# Shaping a minibinder against a DUF1850 protein

The target is a DUF1850 domain-containing protein, or possibly one domain of it, from an unclassified member of candidate division NC10.

Target sequence: MRVLFLLLAMGFLRPPLPAEARCVTLEAEGGPVASTRVEDGDEVRLRFLHSLWGSPVEEHFRVTGEGLELVRLRYGERRLVEFYGHEAARRDGDWWVVEGDRRHFRTLTLRANRESRMQLSVGPEQIPFWTVMASGGPIRLTVIACGDGTSTGEADRHAGREH

The binder is a helical miniprotein of 78 residues.

Starting sequence: MSEKKREFFLEAVEEKAKERGFSDEDVQKALKVAKEVVDAGPAKMEEILDRYAAKSEILKELSEMLAIFLSRFFRGEQ

Predicted starting complex, target first:
Amino acid sequence: MRVLFLLLAMGFLRPPLPAEARCVTLEAEGGPVASTRVEDGDEVRLRFLHSLWGSPVEEHFRVTGEGLELVRLRYGERRLVEFYGHEAARRDGDWWVVEGDRRHFRTLTLRANRESRMQLSVGPEQIPFWTVMASGGPIRLTVIACGDGTSTGEADRHAGREH
Amino acid sequence: MSEKKREFFLEAVEEKAKERGFSDEDVQKALKVAKEVVDAGPAKMEEILDRYAAKSEILKELSEMLAIFLSRFFRGEQ
Repeated sequence: MRVLFLLLAMGFLRPPLPAEARCVTLEAEGGPVASTRVEDGDEVRLRFLHSLWGSPVEEHFRVTGEGLELVRLRYGERRLVEFYGHEAARRDGDWWVVEGDRRHFRTLTLRANRESRMQLSVGPEQIPFWTVMASGGPIRLTVIACGDGTSTGEADRHAGREH
Repeated sequence: MSEKKREFFLEAVEEKAKERGFSDEDVQKALKVAKEVVDAGPAKMEEILDRYAAKSEILKELSEMLAIFLSRFFRGEQ
């Protein structure tokens, strides 16, 4: 009985060290425009219409440490597979699917306009880019400690470098 | 950079610029800008596009369009 209480008390009184709270943050030229709490293993998805052909693209990531790991690419047409130089893709309904190569991104620099209809999905939350920014400029997608992006808004990344 | 991927991209830029109704002359301007950025790499993209955009209204319009195309193109190089 006393040993059991001590074990339960240790469980309640010694929570595991909390993982530092991290957020997926979108940062435009004027600073952070959106931020959402995430944990390792959470899915992050980009969906947009490709600027050259208008067909849909999905890029599926998983939160891993201080960044995003590329898990899967889904293309609405085969020529996107060729455009990005993938050796193989499997058909899945109307999609051409390419498994990710485990590339890890601390920062993704994105550009979007209204025609891109770019959306970020973080779990059940969806963030249409046109609701949070002016079109055309670079947007940085980062995984950082919650609060850092809202107070300072800096990431040590250059536009276009890391994609 | 694969020469095949470069050619594929530039053909796609040409087709898209024509589809948007740009003149033959302006399509060639878009291709010139796109080639220069592709050859210089993603780190130089903004610098080159800003330089062209400062020259005229048509080059500003073309550079804004190309910024989106080039961001997609370089995505596969990273």

The target site includes a loop bearing Ser51, Leu52 and Trp53, a helix bearing Phe83 and Tyr84, strands carrying Phe48 and Glu59, and a second loop around Arg111. The binder meets it mainly through helices 1 and 4 and its tail.

All structures and effects on binding here are computed, not measured. Each variant is made from the best design so far, the incumbent, and compared with it. Mutations always refer to the binder.

## Helices 1 and 4 against the target loops

A12L is predicted to destabilize the complex severely. In the starting binder, Ala12 of helix 1 rests against target Leu52 and Trp53, whereas the leucine variant cannot be placed reliably. The likely reason is that a space suited to a methyl group cannot take a branched side chain.

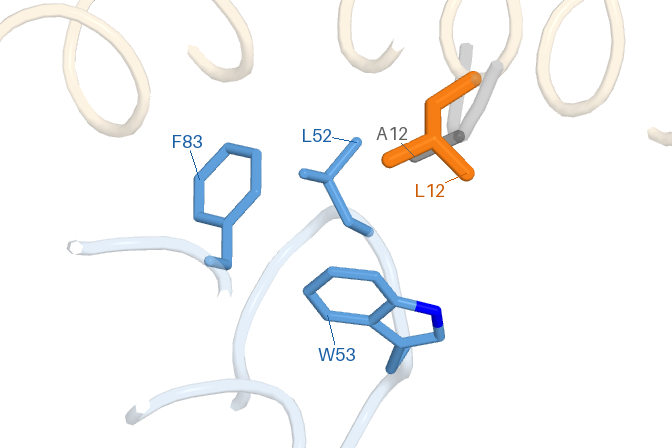
A12L beside target Leu52, Trp53 and Phe83, with the old side chain gray, the new one orange and target residues blue. Each close-up shows one of several predicted models, with close polar atoms joined by dashes; the discussion ignores those that don't recur across predictions.

A12F/I68T/G76N is far less likely to bind, by the model. It enlarges Ala12, shortens Ile68, which lies against target Arg111 and Ala112, and replaces a tail glycine that grazes target Tyr84. No dependable arrangement emerges. Crowding at position 12 is again plausible, but the three effects cannot be separated.

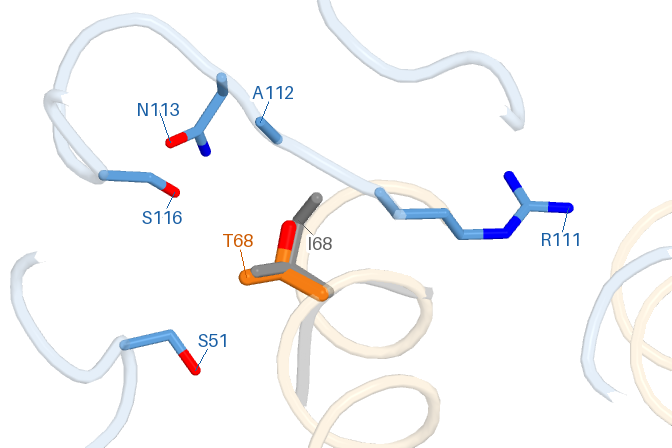
I68T, laid onto the earlier design's pose, near target Ser51, Arg111 and Ala112.

With V13L/I68S/S71P, the prediction is a greatly destabilized complex. Binder Val13 originally only brushes target Leu52, while Ile68 and Ser71 both meet target Arg111. The variant's contacts are uncertain, but serine offers less nonpolar surface than isoleucine, and proline may distort helix 4.

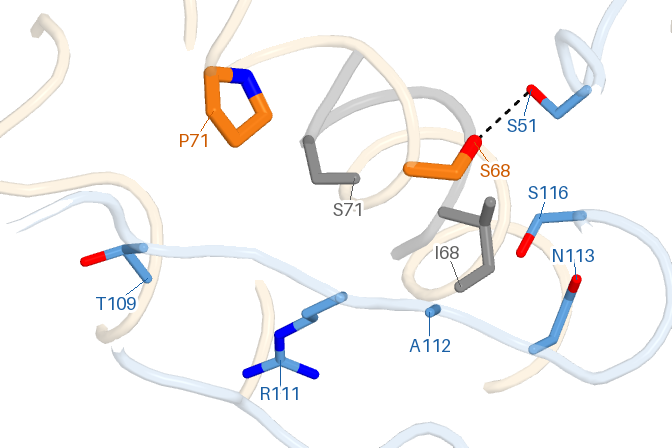
I68S and S71P with target Ser51, Arg111, Ala112 and Asn113.

## The end of helix 4 and the tail

F69V/R72W/Q78K makes binding much less likely, by the model. Binder Val69 still touches target Ser51 and Leu52. Trp72 reaches target Leu110 and Met118, but gives up arginine's contact with His50 and hydrogen bond to Ser116, while Lys78 loses a backbone hydrogen bond to target Arg103. The added hydrophobic packing apparently does not repay these losses.

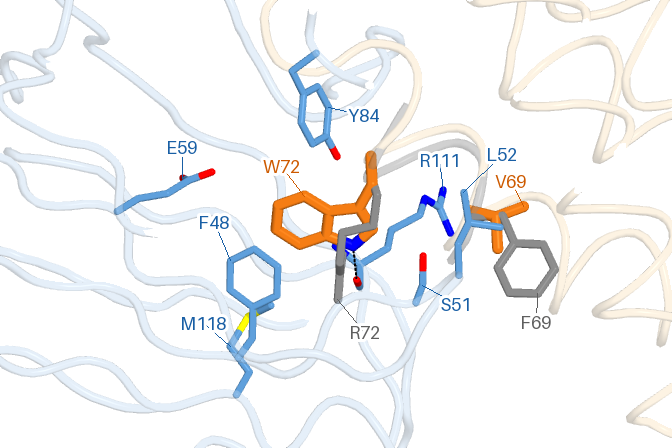
R72W and F69V among target Phe48, Ser51, Leu52, Tyr84 and Met118.

R72V/R75L/E77Q is predicted to stabilize the complex and becomes the incumbent. Binder Val72 sits against target His50 and Leu52, keeping its backbone hydrogen bond to Tyr84. Leu75 trades a salt bridge with target Glu59 for packing against Glu59 and Tyr84, and Gln77 makes no lasting contact. A compact residue may fit position 72 better than arginine, though no single mutation can take the credit.

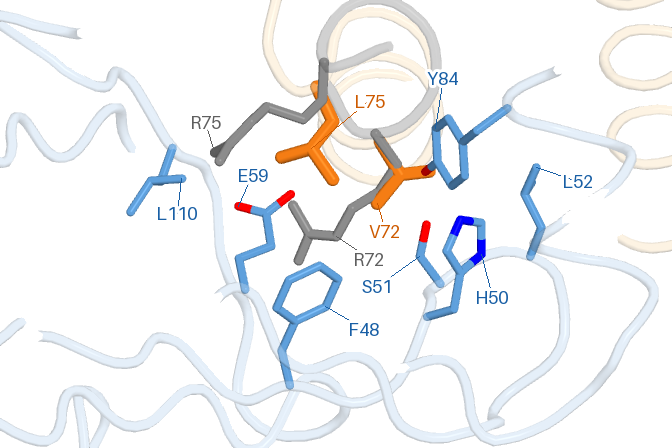
R72V and R75L with target His50, Leu52, Glu59 and Tyr84.

V72D makes the design more likely to bind, by the model, and is carried forward. Binder Asp72 lies against target Phe48 and His50, retains the bond to Tyr84, and adds hydrogen bonds to both the backbone and side chain of Ser51. Here the mutation is isolated: a short carboxylate probably helps by satisfying donors that valine's side chain cannot.

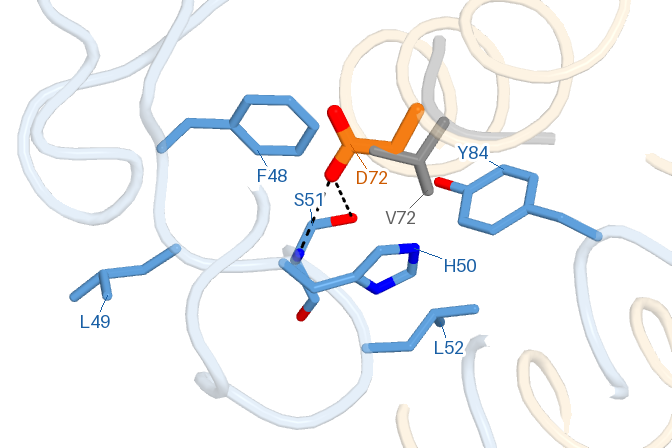
V72D beside target Phe48, His50, Ser51 and Tyr84.

## Around target Ser51 and Leu52

For I68W/F69N, strong destabilization is predicted. Binder Ile68 now touches target Ser51 and Arg111 through Asn113; tryptophan leaves Arg111 and Ala112 and reaches Glu115. Asn69 hydrogen-bonds to target Ser51, but binder Ala12 loses target Leu52. The changes in size may disturb how both helices sit.

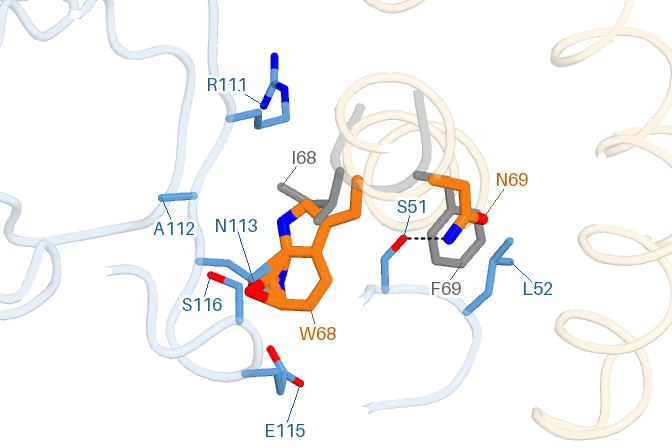
I68W and F69N with target Ser51, Leu52, Asn113 and Glu115.

V13L/F69H/L75M is about as likely to bind as the incumbent, by the model, and is not kept. Binder Leu13 stays peripheral, and His69 preserves phenylalanine's packing while hydrogen-bonding to target Ser51. Met75 covers target Leu46, Phe48 and Glu59 much as leucine does. Retaining a ring at 69 and a long side chain at 75 may explain the tolerance.

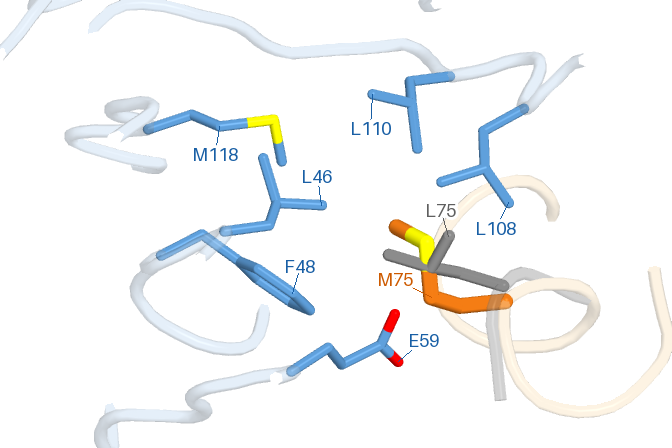
L75M against target Leu46, Phe48, Glu59 and Leu110.

F9Y/F69Y lowers the modelled likelihood of binding. Both rings keep their target partners, Leu52 and Phe83 for position 9, Ser51 and Leu52 for position 69. However, binder Ala12 loses target Leu52, and Gln78 its bond to target Arg103. Neither new hydroxyl hydrogen-bonds to the target, so burying them may carry a cost.

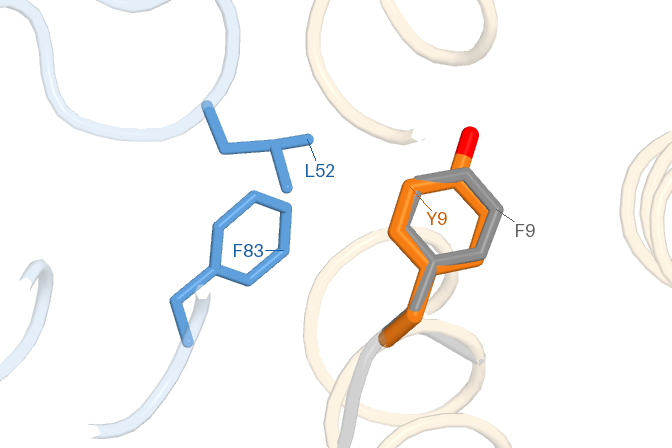
F9Y next to target Leu52 and Phe83.

## Binder positions 71 to 75

A12P/S71D/D72N is predicted to destabilize the complex greatly, and yields no trustworthy placement. In the incumbent, Ser71 hydrogen-bonds to the backbone of target Arg111, and Asp72 to target Ser51. Both residues change at once, while proline probably disrupts helix 1 where it meets target Leu52 and Trp53.

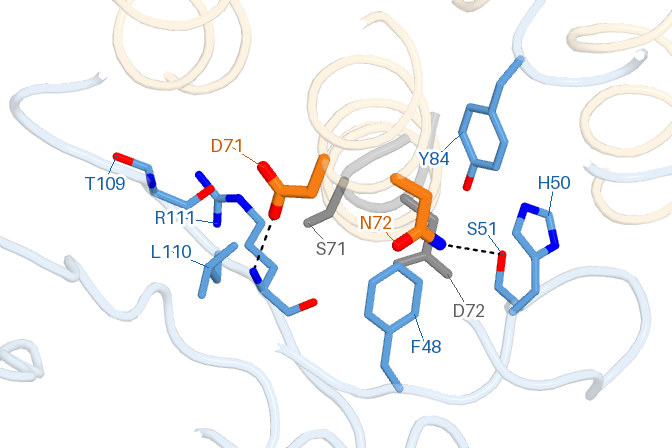
D72N and S71D near target His50, Ser51, Leu110 and Arg111.

By the model, F8V/S71E/D72E is much less likely to bind. Valine removes the binder ring that lies against target Trp53, Glu82 and Phe83, and adjacent glutamates may be too long for the hydrogen bonds made by Ser71 and Asp72. The predicted geometry is too uncertain to test either idea.

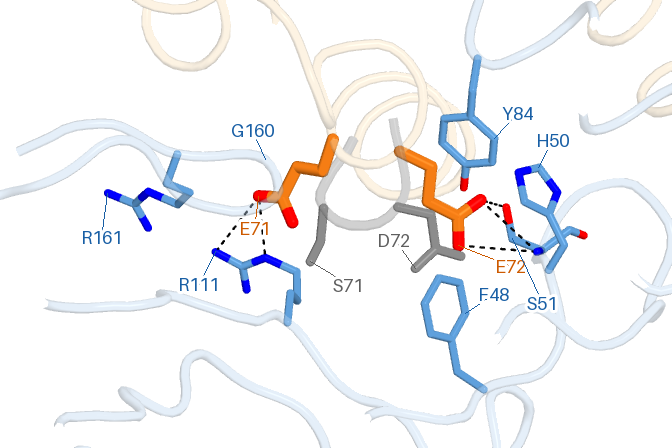
D72E and S71E near target His50, Ser51, Tyr84 and Arg111.

F73A/L75R stabilizes the predicted complex, and both mutations enter the incumbent. Binder Ala73 still touches target Phe83, suggesting that a ring is unnecessary there, and Lys5 now reaches Phe83 too. Arg75 restores the salt bridge to target Glu59 while lying along Phe48 and Leu110. Its earlier removal came in a successful variant, a reminder that a group of mutations can help without each member necessarily helping.

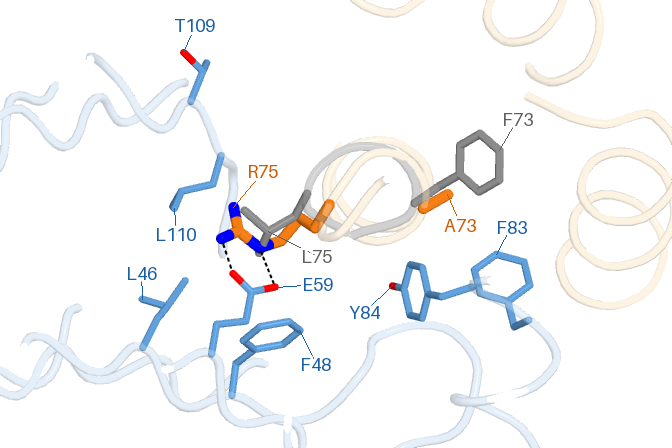
L75R and F73A with target Phe48, Glu59, Phe83 and Leu110.

## Facing the target's Arg111 loop

V13Y/I68Q/G76Y sharply reduces the modelled likelihood of binding. Binder Tyr13 has no steady partner, Gln68 hydrogen-bonds to the backbone of target Arg111 through Asn113, and Tyr76 gains bonds to target Glu59 and Arg103. Position 68 does lose its packing against target Ser51, but the contacts do not readily explain so large a decline.

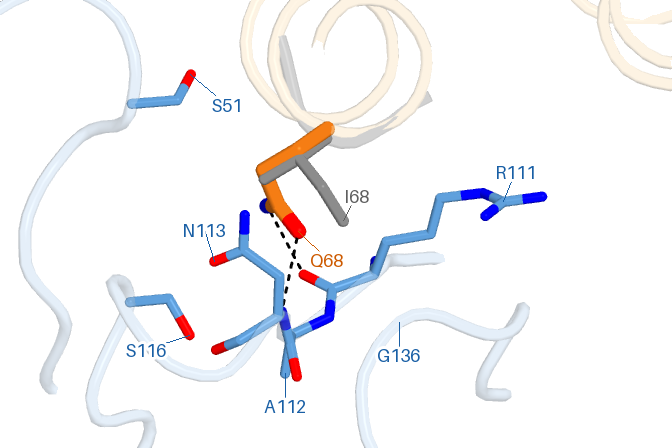
I68Q beside target Ser51, Arg111, Ala112 and Asn113.

With A67K/D72L, the complex is predicted to be far less stable. Binder Ala67 touches target Arg111, so lysine brings like charges together. Leu72 meanwhile forfeits aspartate's hydrogen bonds to target Ser51, and helix 1 loses some packing. Either mutation could be responsible.

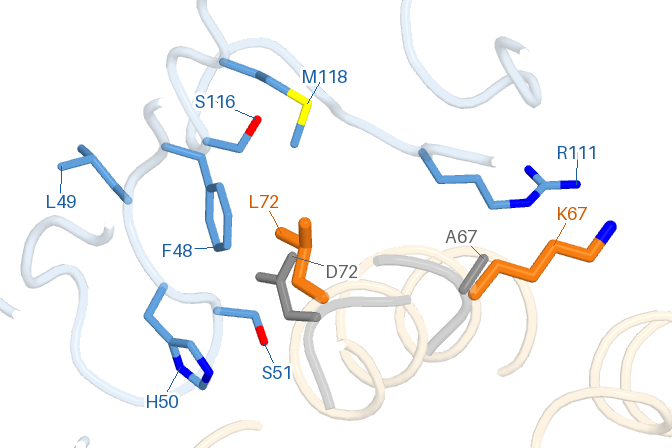
D72L and A67K with target Phe48, Ser51 and Arg111.

## Helix 1 and target Phe83

F9M/Q77E is less likely to bind, by the model. Binder Phe9 spans target Leu52 and Phe83, whereas methionine reaches only Phe83. Position 77 hardly meets target Arg103 in either form, making the lost ring the likelier cause.

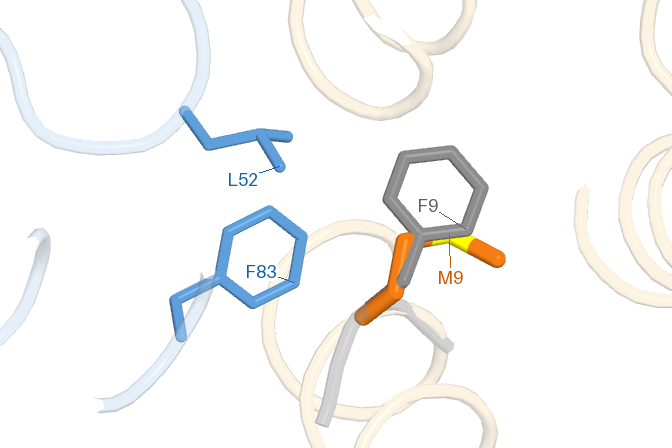
F9M beside target Leu52 and Phe83.

K5Y/F8Q/I68K is predicted to destabilize the complex heavily. Binder Tyr5 gains a hydrogen bond to the backbone of target Glu82, but Gln8 abandons nearly all of phenylalanine's packing. Lys68 bonds to the backbone of target Arg111, while binder Ser71 loses its own bond there. New polar contacts seem a poor exchange for the lost hydrophobic surface.

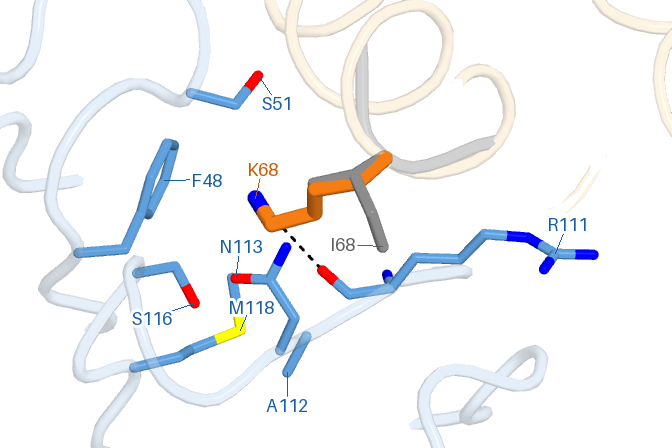
I68K near target Ser51, Arg111, Ala112 and Asn113.

## What the site asks of a binder

The best design carries R72D/F73A/E77Q relative to the start and is far more likely to bind, by the model.

Final sequence: MSEKKREFFLEAVEEKAKERGFSDEDVQKALKVAKEVVDAGPAKMEEILDRYAAKSEILKELSEMLAIFLSDAFRGQQ

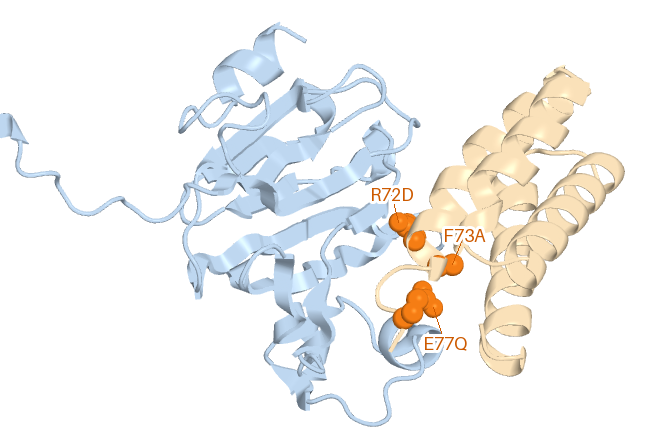
The final complex, with the target pale blue, the binder pale orange and side chains that differ from the start as orange spheres.

On binder helix 1, the predictions favor phenylalanines at 8 and 9 and a small alanine at 12, together covering target Leu52, Trp53 and Phe83. On helix 4, they favor Ala67, Ile68 and Ser71 against the target's Arg111 loop, and a ring at 69, either phenylalanine or perhaps histidine. The clearest single gain is aspartate at 72, hydrogen-bonded to target Ser51. Alanine suffices at 73 alongside Arg75, which pairs with target Glu59. Binder Arg20 and Glu46 add salt bridges to target Glu115 and Arg111, respectively, though neither is varied.

The predictions disfavor bulk at 12. With less certainty, because these mutations come in groups, they also disfavor prolines in the contact helices, positive charge beside target Arg111, loss of the helix 1 rings, and replacement of Ile68, even by residues that add hydrogen bonds.